Designing a minibinder for Bifidobacterium IF-3

The target is translation initiation factor IF-3 from Bifidobacterium.

Target sequence: MRIGVIISDEPRINDEIRVSQVRLIGPNGEQVGVIATSVALNLAKEANLDLVEVAPNAKPPVAKLIDYGKFKYNEKIKAREGTVVIRAPRKSRRSASA

Starting binder sequence: PSFRERLEDSVARLYARELRAIKRTGGNSEELKEAFIRVARTANRIVNSDDPDEIRRLIRELRGKTREFIRIYRRIMAAQ

Predicted starting complex, target first:
Amino acid sequence: MRIGVIISDEPRINDEIRVSQVRLIGPNGEQVGVIATSVALNLAKEANLDLVEVAPNAKPPVAKLIDYGKFKYNEKIKAREGTVVIRAPRKSRRSASA
Amino acid sequence: PSFRERLEDSVARLYARELRAIKRTGGNSEELKEAFIRVARTANRIVNSDDPDEIRRLIRELRGKTREFIRIYRRIMAAQ
Repeated sequence: MRIGVIISDEPRINDEIRVSQVRLIGPNGEQVGVIATSVALNLAKEANLDLVEVAPNAKPPVAKLIDYGKFKYNEKIKAREGTVVIRAPRKSRRSASA
Repeated sequence: PSFRERLEDSVARLYARELRAIKRTGGNSEELKEAFIRVARTANRIVNSDDPDEIRRLIRELRGKTREFIRIYRRIMAAQ
């Protein structure tokens, strides 16, 4: 439960999610149900989304597919200098053309 | 890659394609989201099954649910 996990105030994402199963919610609130974390991770990768553990204390934990790259970029800027997932407007393209 | 890994990759690609389709419709169609959920639940059962006969049956079921998702998607896109 404890304090160390919560101290950062950042949810676990992607490979930080260590449980074997999650209750998956799609990016538009799709209630997918309980699935293997490996499948959820593959899905996130294929959809160019992030898998974010939004309710770590649920049983099993709840994870949501989020276009977190854009959101995470903004959070990284707030928190520190830039471990930056850059999708600068002029770089190569929009973040997720899919 | 193992048979299991190939299944997981195929299922992940299917989910991604359907999630992108939902996004294209604006993400607000409950009918389309429910169709995706039926696909996803069947696909999840395939990945979790150790029974080849069950997997074959579920793959046939999955194909039907995927066709229904596409039918709904096309109807929504035609109305836009």

All structures and binding effects here are model predictions, so experiments might show something different.

What happens when R41K and N48H are made together in the binder's second helix? Arg41 only grazes the target's Gln31 and Val32, and Asn48 has no consistent partner. Predicted binding is weaker, so the starting design remains the incumbent, the best design so far. The candidate has no reliable bound structure, and the cost cannot be assigned to either edit alone.

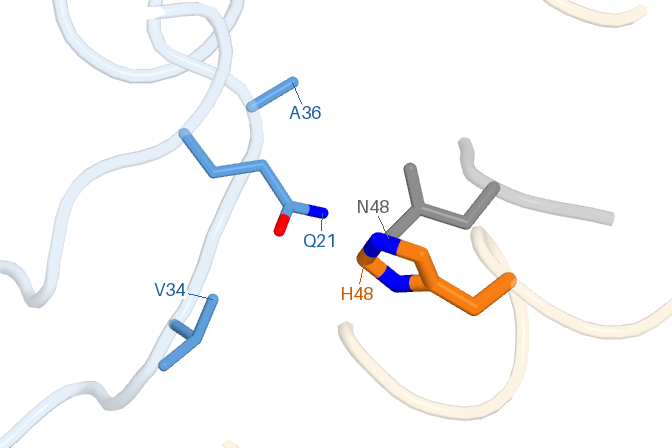
N48H beside the target's Gln21, Val34 and Ala36, with the old side chain in gray, the new one in orange and target residues in blue. The close-ups each come from a single predicted structure, whose polar contacts are dashed; the text follows the consensus of the predictions, so the two can differ.

How does the binder respond to G27K, at a loop glycine that brushes the target's Asn28? This candidate is predicted to bind far more weakly and is set aside. Its placement on the target is uncertain. Glycine allows backbone angles that other residues find costly, so lysine may distort the loop.

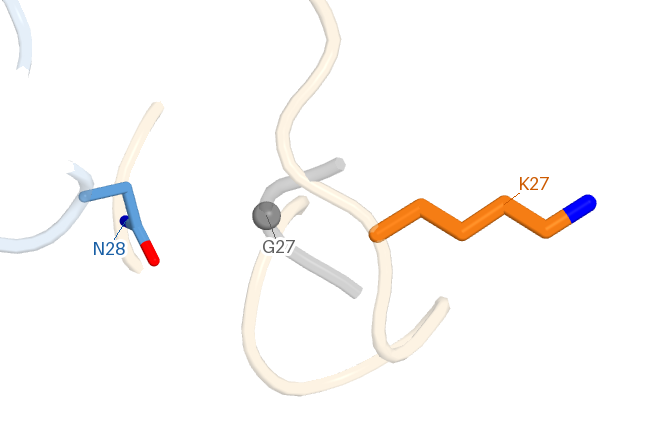
G27K near the target's Asn28, with the candidate laid onto the incumbent's pose.

What does R13I do in the first helix, where Arg13 lies against the target's Glu46? Predicted binding is much weaker, and the incumbent stays. No dependable complex emerges. A long, positive side chain probably suits this acidic neighbor better than a branched hydrocarbon does.

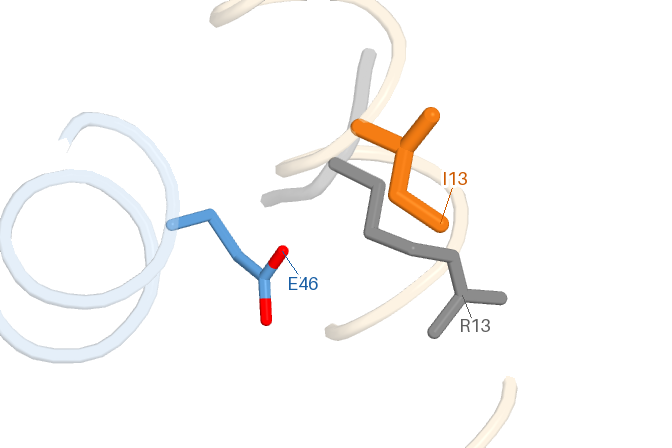
R13I next to the target's Glu46.

What if Asn48, which has no lasting hold on the target, is lengthened by N48Q? The candidate is expected to be a stronger binder and becomes the incumbent. Gln48 makes light contact with the target's Gln21 and Val34, and elsewhere the binder's Lys23 gains a salt bridge to the target's Asp67. The extra methylene may help by bringing the same amide group within reach of the target's strands.

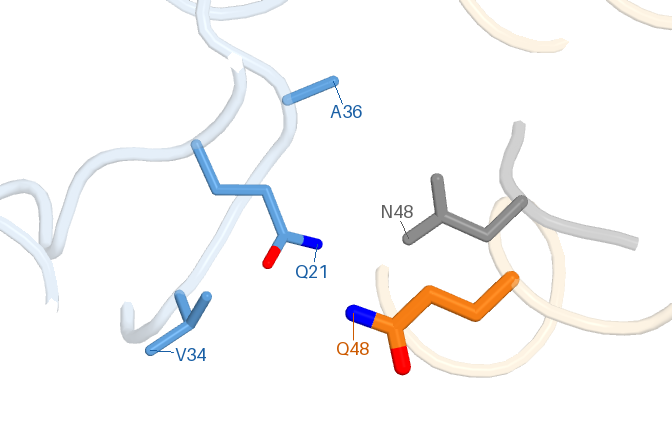
N48Q with the target's Gln21, Val34 and Ala36.

What follows from A12G, which removes a first-helix methyl group resting on the target's Asn42 and Leu43? The result is predicted to bind much more weakly, so alanine stays. The candidate cannot be placed with confidence. Glycine likely gives up close packing while also making the helix less stable.

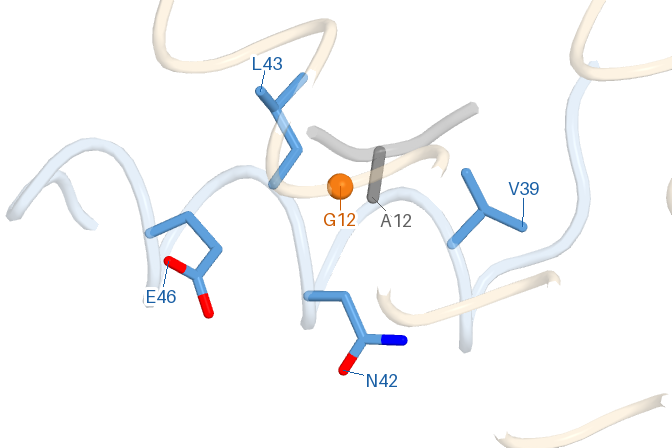
A12G among the target's Val39, Asn42, Leu43 and Glu46.

How do S10L and Q48N fare as a pair? Ser10, in the first helix, has no regular target contact, while Gln48 skims the target's Gln21 and Val34. Predicted binding is far weaker, and neither edit is kept. There is no trustworthy bound structure to inspect. Undoing the earlier gain at position 48 plausibly contributes, but the share due to Leu10 is unknown.

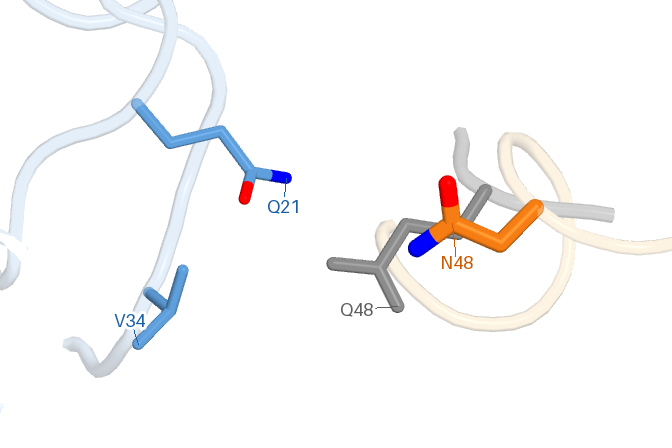
Q48N near the target's Gln21 and Val34, with the candidate superimposed on the incumbent's pose.

What about E8K with L19H, both in the first helix? Glu8 hydrogen-bonds to the target's Ser38 and leans on its Val39, while Leu19 sits against the target's Pro27, Glu30 and Leu43. The candidate is expected to be a much weaker binder and is dropped. Its binding geometry is unresolved. A polar histidine may suit the proline and leucine poorly, though the charge reversal at position 8 could also be responsible.

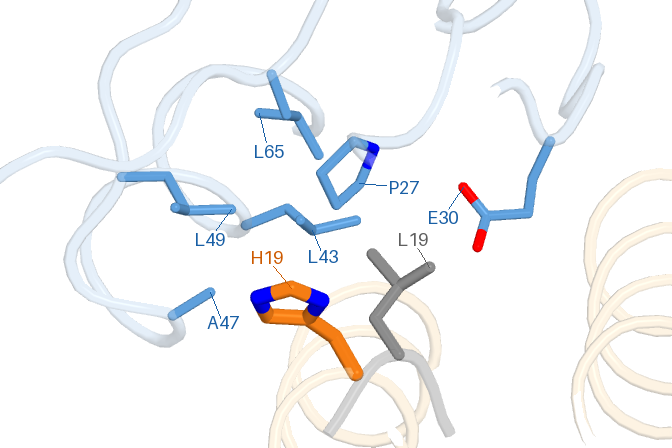
L19H with the target's Pro27, Glu30, Leu43, Ala47, Leu49 and Leu65.

What does a larger side chain do where Ala12 meets the target's Asn42 and Leu43? With A12L, predicted binding is far weaker, and the incumbent holds. No convincing docked arrangement appears. Since glycine also fares badly, the likely reading is that this spot rewards a methyl group but lacks room for leucine.

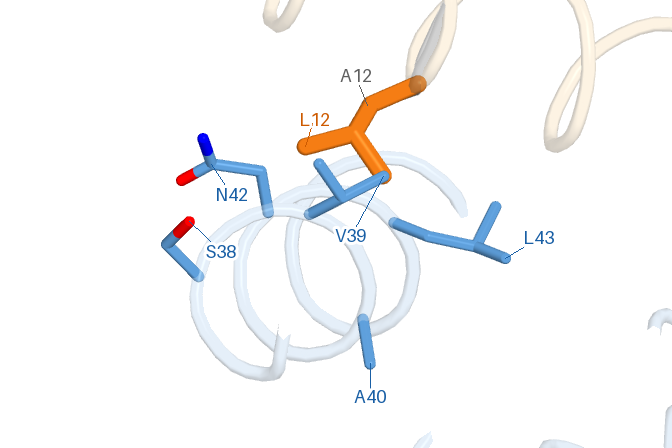
A12L laid onto the incumbent's pose, beside the target's Ser38, Val39, Ala40, Asn42 and Leu43.

Does V11L change matters, given that Val11 in the first helix only just reaches the target's Val39? The candidate is predicted to bind more weakly, so valine is retained. Despite its greater length, Leu11 keeps no consistent contact with the target. Its different branching may direct the added bulk away from the surface.

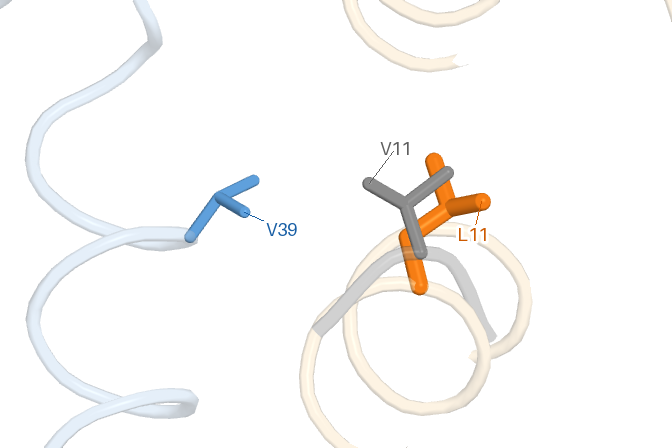
V11L near the target's Val39.

What comes of combining L19I and D53G? Leu19 touches the target's Pro27, Glu30 and Leu43, whereas Asp53, in the third helix, has no stable target contact. Predicted binding is stronger, and both edits pass into the new incumbent. Ile19 keeps the same partners, and Gly53 acquires none. The binder's Ile22 now meets the target's Asn28, while the salt bridge from the binder's Lys23 is lost. Isoleucine may fit the surface better, but this pair alone cannot show which edit matters.

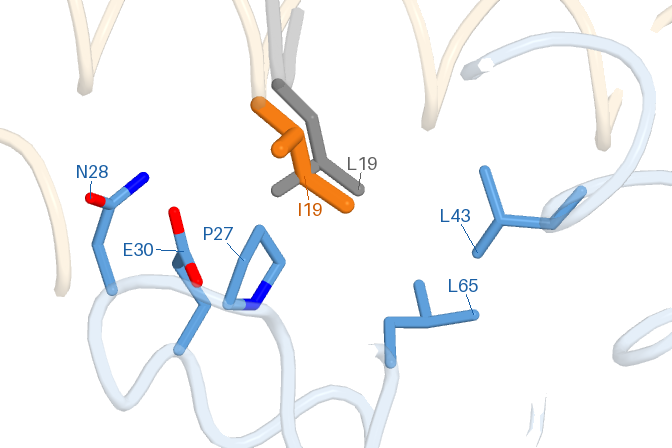
L19I amid the target's Pro27, Asn28, Glu30, Leu43 and Leu65.

What if I19L returns leucine to the spot against the target's Pro27, Glu30 and Leu43, with Gly53 left in place? This candidate is expected to be a weaker binder, so Ile19 stays. Leucine touches the same residues, but the binder's Ile22 loses the target's Asn28. The comparison isolates a benefit from isoleucine, whose branch close to the backbone may seat this end of the helix better against the target's loop.

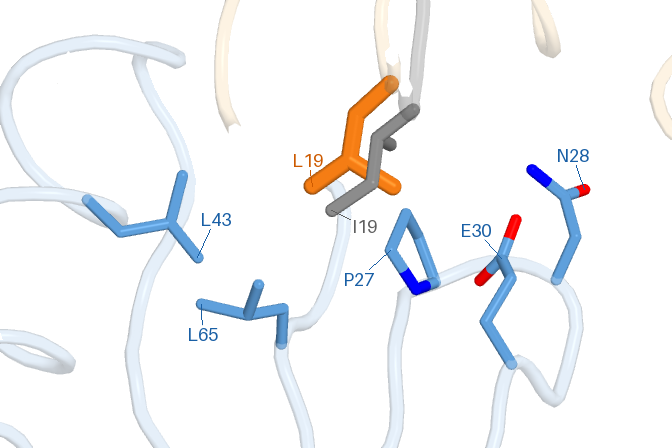
I19L amid the target's Pro27, Asn28, Glu30, Leu43 and Leu65.

How does E8L fare, replacing a glutamate that rests on the target's Val39 with a hydrophobic residue? Predicted binding is weaker, and the edit is discarded. Leu8 contacts the target's Val39 and Asn42, with a backbone hydrogen bond to the latter, and the binder shifts. Its Ala12 and Tyr15 reach the target's Glu46 and Leu65, respectively, but its Asp9, Tyr15 and Ile19 lose their respective links to the target's Asn42, Val32 and Leu43. The binder's Glu18 also approaches the target's like-charged Glu30. The local gain seems to be outweighed by disruption along the helix.

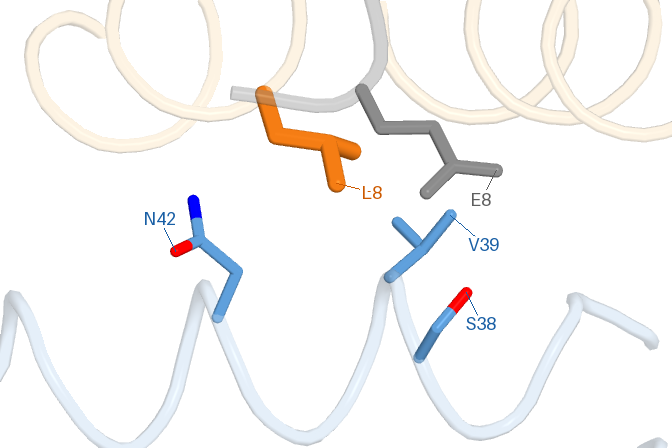
E8L beside the target's Ser38, Val39 and Asn42.

What is the effect of Y15D in the first helix, where Tyr15 lies on the target's Val32 and Leu43? The candidate is predicted to bind far more weakly, leaving the incumbent in place. No clear binding mode is found. Aspartate probably pays twice, losing the ring's packing and setting a charge against nonpolar side chains.

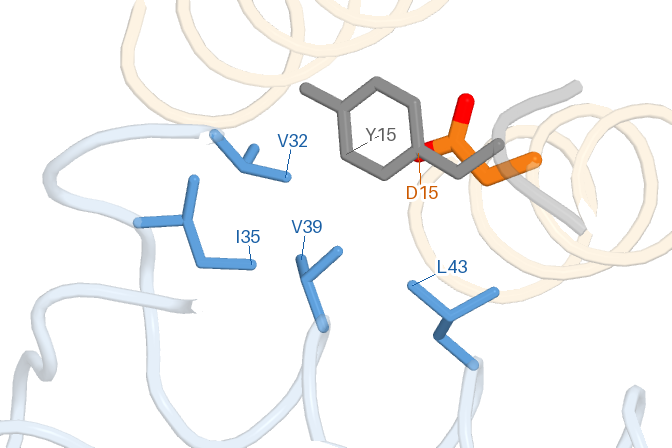
Y15D facing the target's Val32, Ile35, Val39 and Leu43.

What happens when I22V trims a first-helix side chain that touches the target's Asn28 and Glu30? Predicted binding is weaker, so isoleucine is kept. Val22 holds only the target's Asn28, and the binder moves. Its Arg4, Glu8 and Ala12 pick up the target's Ser38, Asn42 and Glu46, respectively, while its Arg13, Tyr15 and Ile19 part from the target's Glu46, Val32 and Leu43. The missing carbon may be needed to hold the helix in register.

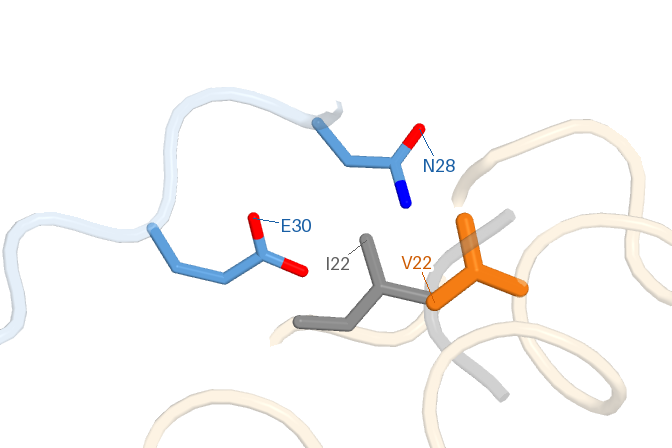
I22V next to the target's Asn28 and Glu30.

How does the larger ring of Y15W compare with tyrosine against the target's Val32 and Leu43? The candidate is expected to be a weaker binder and is not carried forward. Trp15 covers the target's Ile35, Val39 and Leu43. The binder's Lys33 and Ile37 gain contact with the target's Glu30, and its Arg41 hydrogen-bonds to the backbone of the target's Gln31, while its Asn44 loses a hydrogen bond to the backbone of the target's Val32. These contacts do not readily explain the outcome, though the ring may be too bulky.

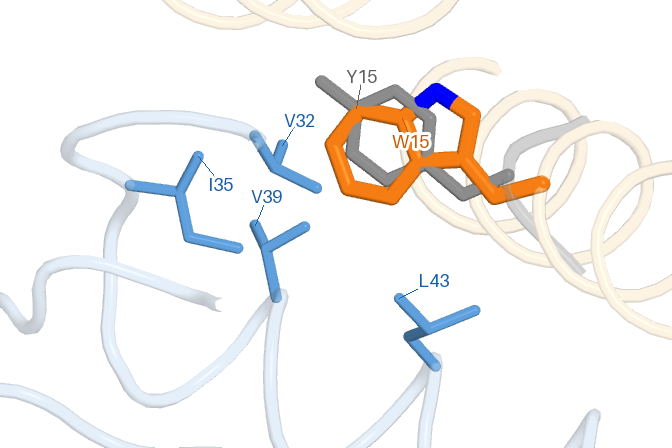
Y15W facing the target's Val32, Ile35, Val39 and Leu43.

And what of Y15L, which swaps the ring on the target's Val32 and Leu43 for an aliphatic side chain? This candidate is predicted to bind much more tightly and becomes the incumbent. Leu15 touches only the target's Leu43. The binder's Lys33 and Ile37 gain the target's Glu30, and its Ala12 trades the target's Leu43 for Glu46, while its Glu8 and Asp9 let go of the target's Val39 and Asn42. Contacts alone do not account for so large a gain. Taken with aspartate, tyrosine and tryptophan, the result suggests a preference for a nonpolar side chain of moderate size.

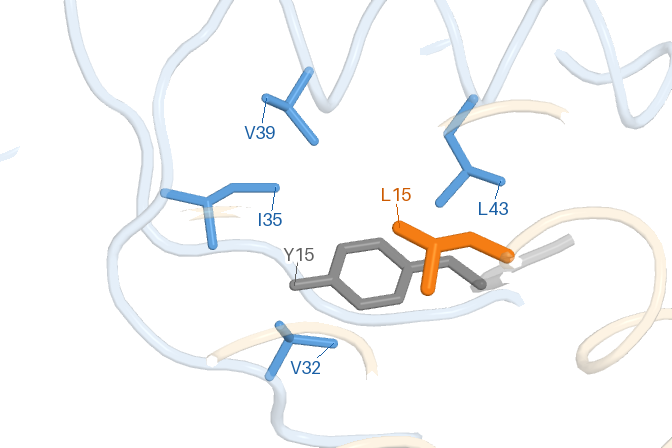
Y15L facing the target's Val32, Ile35, Val39 and Leu43.

The best design overall carries Y15L, L19I, N48Q and D53G. It is expected to be a far stronger binder than the starting design, and its interface is predicted with confidence.

Final binder sequence: PSFRERLEDSVARLLAREIRAIKRTGGNSEELKEAFIRVARTANRIVQSDDPGEIRRLIRELRGKTREFIRIYRRIMAAQ

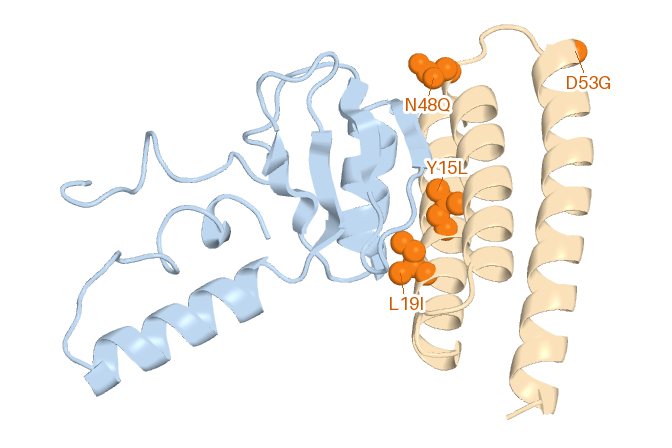
The final complex, with the target in pale blue, the binder in pale orange and side chains that differ from the start as orange spheres.

Against this target, the predictions favor a first helix with closely fitted side chains. They call for a small alanine at position 12 by the target's Asn42 and Glu46, arginine at 13 beside that glutamate, and leucine at 15 on the target's Leu43. Isoleucine is preferred at 19, against the target's Pro27 and Leu43, and at 22, against its Asn28 and Glu30. The binder's Ala16, never varied, rests on the target's Glu46 and Ala47.

On the second helix, the predictions favor glutamine over asparagine at 48, which ends up against the target's Ala36. The binder's polar Lys33, Arg41 and Asn44 hydrogen-bond to the target's backbone, and its nonpolar Phe36, Ile37 and Val47 add packing, though none of these is tested alone.

The predictions argue against glycine or bulk at binder position 12, isoleucine at 13, a negative charge or a large ring at 15, a shorter side chain at 22, leucine at 8 or 11, and lysine in place of the loop's Gly27.